Tuning a nanobody against an Alcanivorax copper-binding protein

An isoleucine, set among leucines and charged side chains on a helix, marks the site where this nanobody meets its target, a copper-binding protein from Alcanivorax. All structures here are predictions, and every effect on binding is computed from them rather than measured.

Target sequence: MTVLRVRALVALTTFLWAQGSWGHGILPDEIPMAAGTALREPGQLTATPVLFSKRWQPAQLSFPQGVSRALTFTNHSDDWHLFALGDNTALRDQNLIHRLMPDLRKDYPNTRLSEPGSTVSLPWRFDVAGLFELRCVRADHQQQEPSLLIKVVPYTPPR

Starting nanobody: DVQLVESGGGLVQPGGSLRLSCAASGFTFSDYAMSWFRQAPGKEREFIGAILEKSNYTYYADSEKGRFTISRDNSKNTLYLQMNSLRPEDTAVYYCAAHYYDYEKDKILESYWGQGTLVTVSS

Co-folded model of the target and the binder:
Amino acid sequence: MTVLRVRALVALTTFLWAQGSWGHGILPDEIPMAAGTALREPGQLTATPVLFSKRWQPAQLSFPQGVSRALTFTNHSDDWHLFALGDNTALRDQNLIHRLMPDLRKDYPNTRLSEPGSTVSLPWRFDVAGLFELRCVRADHQQQEPSLLIKVVPYTPPR
Amino acid sequence: DVQLVESGGGLVQPGGSLRLSCAASGFTFSDYAMSWFRQAPGKEREFIGAILEKSNYTYYADSEKGRFTISRDNSKNTLYLQMNSLRPEDTAVYYCAAHYYDYEKDKILESYWGQGTLVTVSS
């Protein structure tokens, strides 16, 4: 009860009027983005494993809108990657960042650095319906590597 | 005739705040990704962060540690940098830049730069 109430208050106050406690030095637990909501902790989320080598396995995923998962990437290639989840426009714009900073090797809310042989996790809520991609956003990988395609199906409550 | 004009620089005490503006003209502002850089005396130009055409993506260098916020107002063709908790090492000339990214060619076709505004943080 107390944990749920504190989380609800922080979510309502911080996301609507995040001016004092949110912007600098304290990251929110949930960050809305183009492809859904980035979550801070994998917690007890169901893992959805995916493997990258020369291609993604599986090559596509589908989720009902509103589900939360820990996308779990295993890099079975011989190079490091910055795997980012987004829509086409957001990933294109993120590629621009990595052209401006080609040596950047860090996580962002939608992005995980993946070394060869490593497994990393992206906790995510798929609350935006649409078509999304997971792909490397390194400047030198952009058009050479296939995307993992992700479809988020709109929620239609049953009658 | 493309122009980027930074303003709002000046002298500020450590721990203080400052808001920089970058007024843009001569191009379609909403089609460009916008960025802030700075150059401290005797140092190379350093990336601070960028705000993309879609405002959902704002990126910052690690060195900023959440002290700076980038925003844009497309109706005023203006880019902003809010700087909080300023320290003497933030003393630099601050530059805005605009970048046109060609999705089909997957490259930056054009970048425009402002002349800079000086920020001095002095105890």

Numbering runs sequentially along each chain, with no antibody scheme. At the start, binder Leu52 and Tyr59, in the CDR2 loop, rest on that isoleucine, target Ile97. In CDR3, His99, Tyr101 and Ile108 cover target Leu96 and Leu100, while Asp106 pairs with target Arg99. Each step makes swaps in the template, the best nanobody so far.

1. What does L52Q+E53D do in CDR2? Result: The calculation disfavors it, and the template stays. Leu52 lies against target Asp93 and Ile97, while Glu53 has no lasting partner. The variant cannot be placed reliably, so its contacts are unknown. A polar glutamine may be a poor cover for the target's isoleucine.

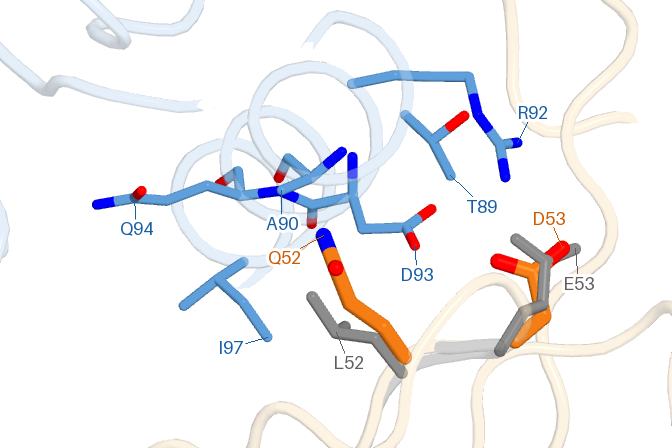
L52Q+E53D is laid onto the template's pose near target Asp93 and Ile97, with old side chains gray, new ones orange and target residues blue. Throughout, dashed lines are the polar contacts of just the one model drawn; the text counts only contacts that most of the models share.

2. How does L52A+Y101R, spanning CDR2 and CDR3, fare? Result: The modelled interaction gets weaker, and no dependable pose emerges. Alanine has little of Leu52's reach toward target Ile97, and arginine brings a charge where Tyr101 covers target Leu96. Either could spoil the nonpolar packing.

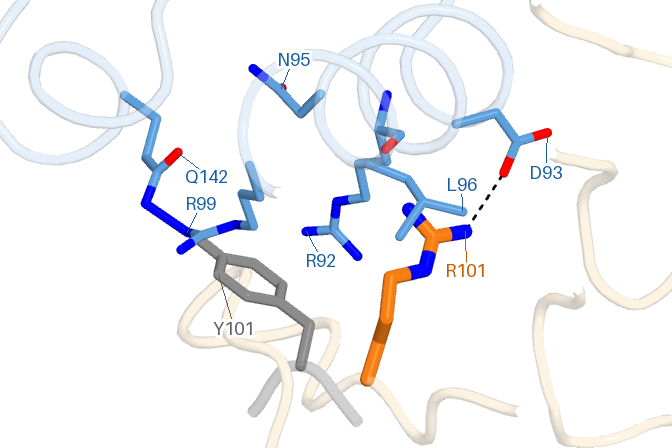
Y101R is shown with target Arg92, Leu96 and Arg99.

3. What about L52Y+Y101D at the same positions? Result: This pair is also disfavored, with its placement uncertain. Tyrosine may be too bulky for Leu52's spot beside target Asp93 and Ile97, and a short, charged aspartate seems a poor substitute for the ring on target Leu96.

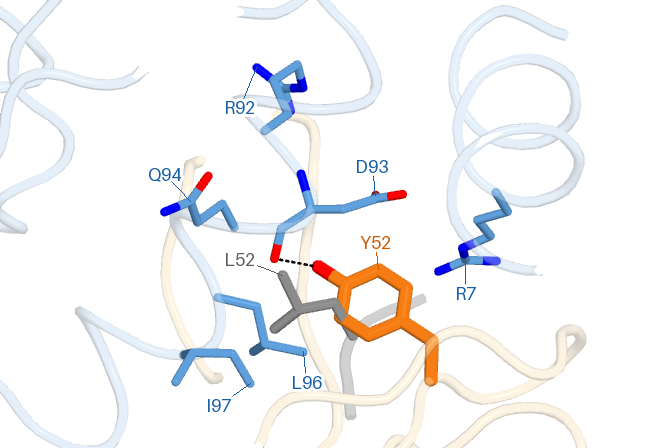
L52Y is shown with target Asp93, Leu96 and Ile97.

4. What follows from A50D+Y59L in CDR2? Result: The modelled interaction weakens. In the template, Ala50 grazes target Ile97, and Tyr59 spreads across target Gln94, Ile97 and Tyr108. The variant has no trustworthy pose, but burying an acid and removing a broad ring are both plausible costs.

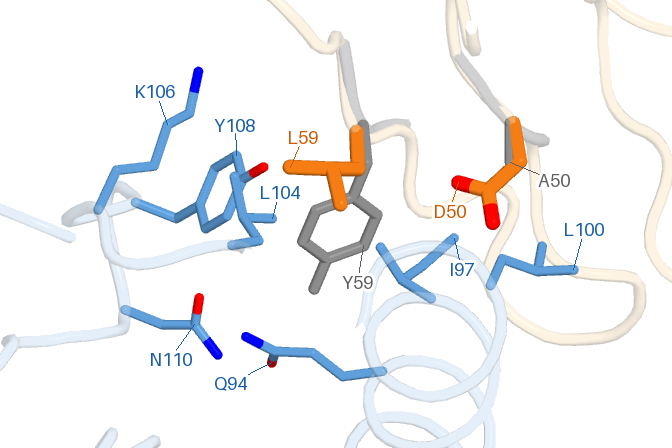
A50D+Y59L is overlaid on the template's pose near target Gln94, Ile97 and Tyr108.

5. How does Y59V+Y101G compare with the template? Result: It is disfavored by the calculation, which finds no settled arrangement. The swaps remove one ring from target Ile97 and its surroundings and another from target Leu96. Valine and glycine probably leave too much of the helix uncovered.

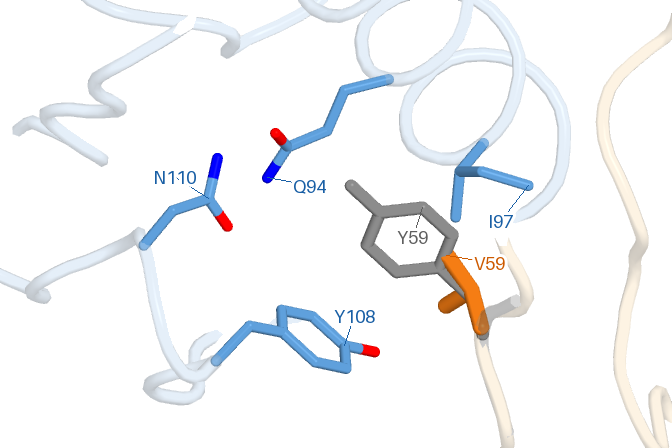
Y59V is overlaid on the template's pose beside target Gln94, Ile97 and Tyr108.

6. What happens with E53Y+Y57F in CDR2? Result: The modelled interaction is about the same, so neither swap is kept. Position 53 finds no regular partner either way. The pose shifts, Phe57 meets target Tyr108 where Tyr57 had no stable contact, and binder Ile108 reaches target Arg99. The added contacts bring no clear predicted gain.

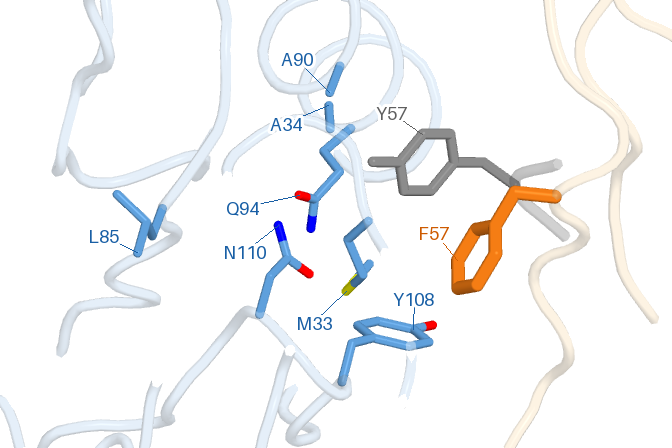
Y57F is shown with target Gln94, Tyr108 and Asn110.

7. What is the effect of L52A+D106E? Result: The calculation disfavors the pair. In CDR3, Asp106 forms a salt bridge and a backbone hydrogen bond with target Arg99 and leans on target Gln142. Glutamate keeps that charge, whereas alanine again shortens position 52. Without a reliable pose, contacts cannot say which matters.

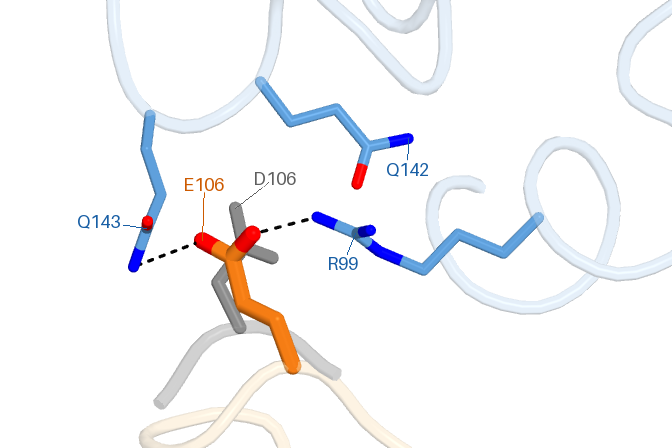
D106E is shown with target Arg99, Gln142 and Gln143.

8. And what of L52M+D106L? Result: Here too the modelled interaction gets weaker, and the geometry is unresolved. Methionine keeps position 52 nonpolar, but leucine cannot reproduce Asp106's salt bridge to target Arg99. The missing charge is a reasonable suspect.

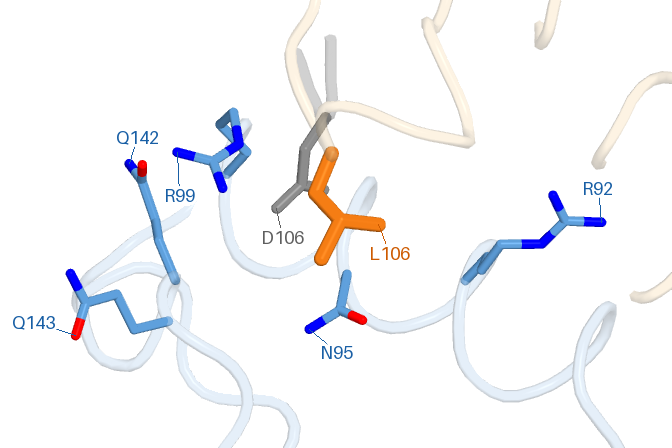
D106L is shown with target Arg92, Arg99 and Gln142.

9. What does L52M+T58K do in CDR2? Result: The modelled interaction gets stronger, and this design becomes the template. Met52 keeps leucine's contacts with target Asp93 and Ile97 and adds target Leu96, perhaps because its flexible chain follows the helix surface. Lys58 brushes target Gly20 and Trp22, where Thr58 had no lasting contact. The pose shifts: Ser55 hydrogen-bonds to target Asp93, the Glu104 backbone bonds to target Gln143, and Ile108 meets target Arg99. Since methionine is acceptable here, D106L looks the likelier problem in step 8.

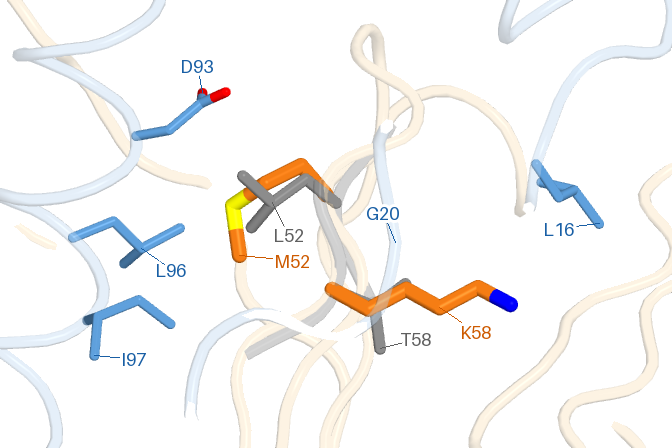
L52M+T58K is shown near target Gly20, Asp93, Leu96 and Ile97, with the old binder laid onto the new pose.

10. How does Y57N+D106E fare? Result: It is favored by the calculation, and both swaps enter the template. Asn57 trades tyrosine's packing on target Trp22 for a hydrogen bond to target Asp93 and a backbone bond with target Ala18. Glu106 keeps the backbone bond to target Arg99, but its salt bridging moves to target Arg92 and Arg135, and it no longer sits near the like charge of target Asp140. The longer acid probably suits these arginines, which points to L52A in step 7, though Asn57 may share the credit here. Elsewhere, Lys58 gains a backbone bond with target Trp22, while Glu104 loses its bond to target Gln143.

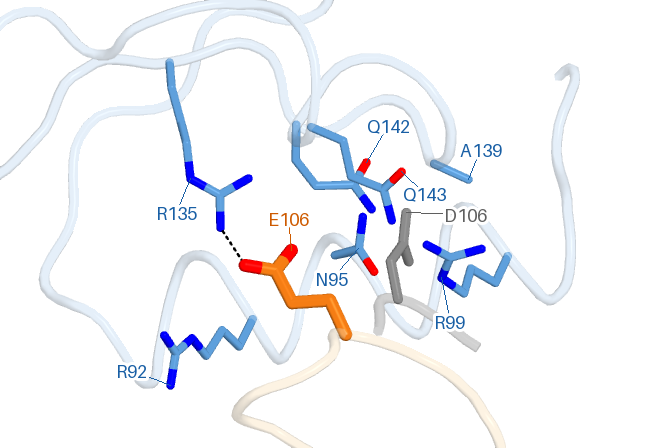
D106E is shown with target Arg92, Arg99, Arg135 and Gln142.

11. What comes of N56G+K58T in CDR2? Result: The calculation sees little difference, and the template stands. Gly56 loses asparagine's faint touch on target residues 18 to 20. Thr58 only skims target Ser21, giving up lysine's packing there and the backbone bond with target Trp22. This edge of the interface appears to contribute little.

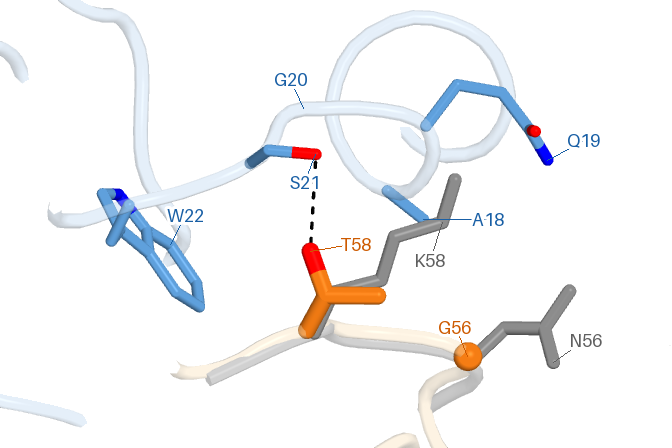
N56G+K58T is shown with target Ala18 through Trp22.

12. What does M52E+K58G bring? Result: The modelled interaction gets far weaker, with no credible pose. Met52 lies on target Asp93, Leu96 and Ile97, so glutamate would face both a like charge and a nonpolar surface. Glycine removes the side chain beside target Gly20 and Ser21 and may loosen CDR2. Because step 11 tolerates losing that lysine, Glu52 is the likelier cause.

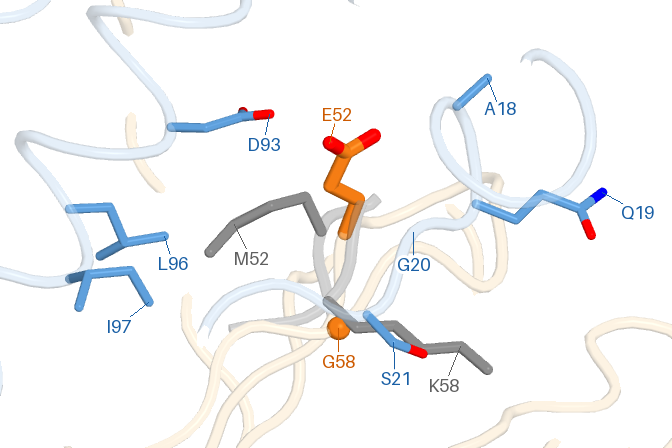
M52E+K58G is overlaid on the template's pose near target Ser21, Asp93 and Ile97.

13. How does E53V+I108L, in CDR2 and CDR3, compare? Result: The calculation favors it, making it the new template. Val53, like glutamate, has no steady partner. Leu108 stays on target Leu96 but lacks isoleucine's contact with target Leu100. Tyr103 gains packing on target Asp93, yet Met52 leaves target Leu96, and hydrogen bonds vanish from Asn57 to target Asp93 and from Tyr60 to target Lys106. These contacts do not explain the improvement.

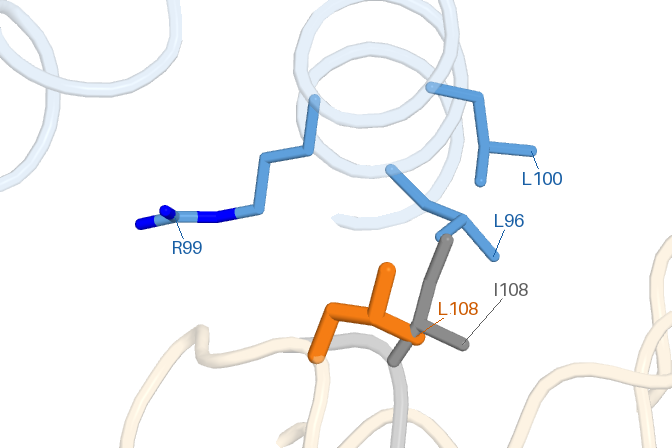
I108L is shown with target Leu96, Arg99 and Leu100.

14. What happens with A50F+L108W? Result: The pair is strongly disfavored. Phe50 presses on target Leu96 and Ile97, where alanine hardly reaches. Trp108 extends beyond target Leu96 to target Arg92 and Arg99. But the pose shifts, Met52 comes off target Ile97, and Ser55 loses its bond to target Asp93. The large rings probably displace packing that already fits.

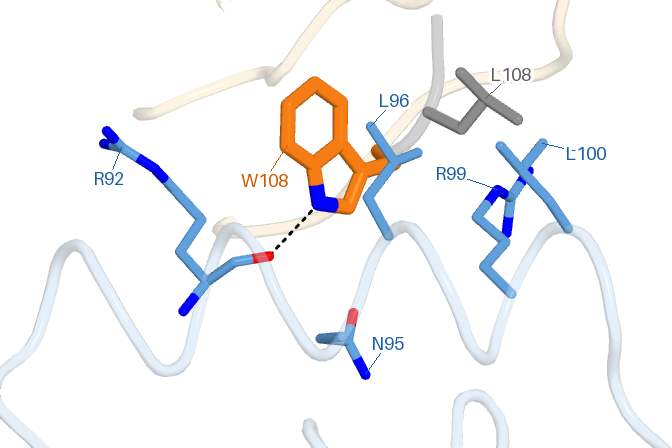
L108W is shown with target Arg92, Leu96 and Arg99.

15. What is the effect of M52L+V53W in CDR2? Result: A weaker modelled interaction leaves the template in place. Leu52 touches target Asp93 but misses target Ile97, which methionine reaches, and Trp53 finds no consistent partner. Binder Leu108 also slips off target Leu96. This fits a preference for methionine, although an indirect cost from tryptophan remains possible.

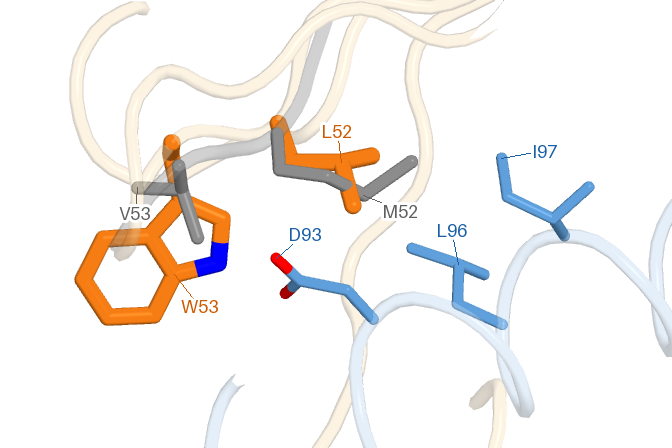
M52L+V53W is shown with target Asp93, Leu96 and Ile97.

16. What does Y103D+K105I do in CDR3? Result: The modelled interaction becomes much weaker. Tyr103 packs against and hydrogen-bonds to target Arg92 and Asp93. Asp103 forms a salt bridge with that arginine but loses the aspartate. Ile105 makes a backbone bond to target Gln143, which Lys105 only grazes. Meanwhile Tyr59 leaves target Gln94, and Tyr101 stops packing on target Arg92. The new polar contacts apparently cannot repay the lost aromatic packing.

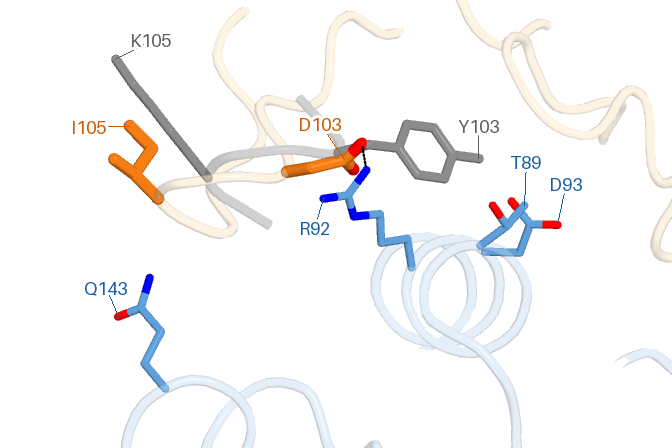
Y103D+K105I is shown with target Arg92, Asp93 and Gln143.

17. How does A33F+K107D, in CDR1 and CDR3, fare? Result: The calculation disfavors it heavily. Ala33 just reaches target Leu96, whereas Phe33 sits on target Leu100. Position 107 only brushes target Arg99 with either charge. The pose moves, breaking the salt bridge from framework Asp62 to target Lys106 and the hydrogen bond from Tyr101 to target Asn95. The ring may act as a wedge, though the charge reversal could also contribute.

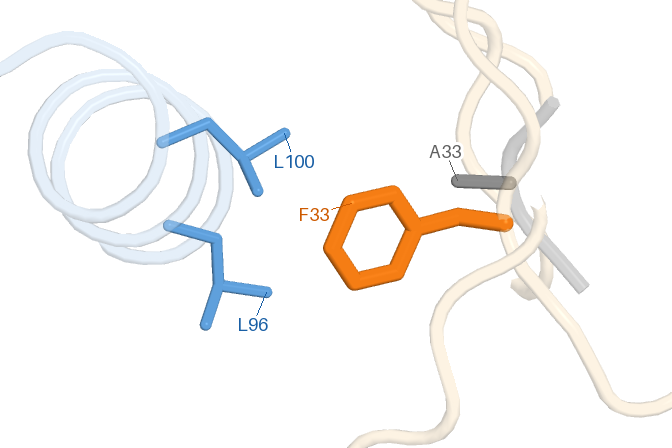
A33F is shown with target Leu96 and Leu100.

The best design is the template from step 13, carrying L52M+E53V+Y57N+T58K+D106E+I108L. Its modelled interaction is far stronger than the starting nanobody's, and its interface is predicted with confidence.

Final nanobody: DVQLVESGGGLVQPGGSLRLSCAASGFTFSDYAMSWFRQAPGKEREFIGAIMVKSNNKYYADSEKGRFTISRDNSKNTLYLQMNSLRPEDTAVYYCAAHYYDYEKEKLLESYWGQGTLVTVSS

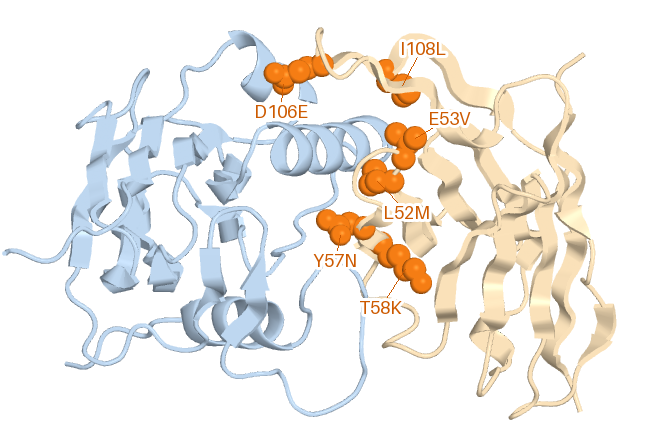
The whole final complex shows the target in pale blue, the binder in pale orange and the changed side chains as orange spheres.

The predictions favor a binder that covers target Leu96, Ile97, Leu100 and Met101 without crowding them. In the binder, that means flexible, nonpolar Met52, medium-sized Leu108, and the broad rings of Tyr59 and Tyr101, supported by His99 and framework Phe37 and Phe47. Around this core, they favor polar partners: Tyr103 on target Arg92 and Asp93, Ser55 bonded to target Asp93, a long acid at 106 reaching target Arg92 and Arg135, and Asp62 paired with target Lys106. Binder positions 53 and 56 to 58 appear more forgiving.

Because the swaps come in pairs, these single-position preferences are inferences. The predictions argue against small, polar, charged or aromatic side chains at binder position 52, against removing the rings at 59, 101 and 103 or the acid at 106, and against bulky rings at 33, 50 and 108, where new contacts come with a shifted pose and the loss of existing ones.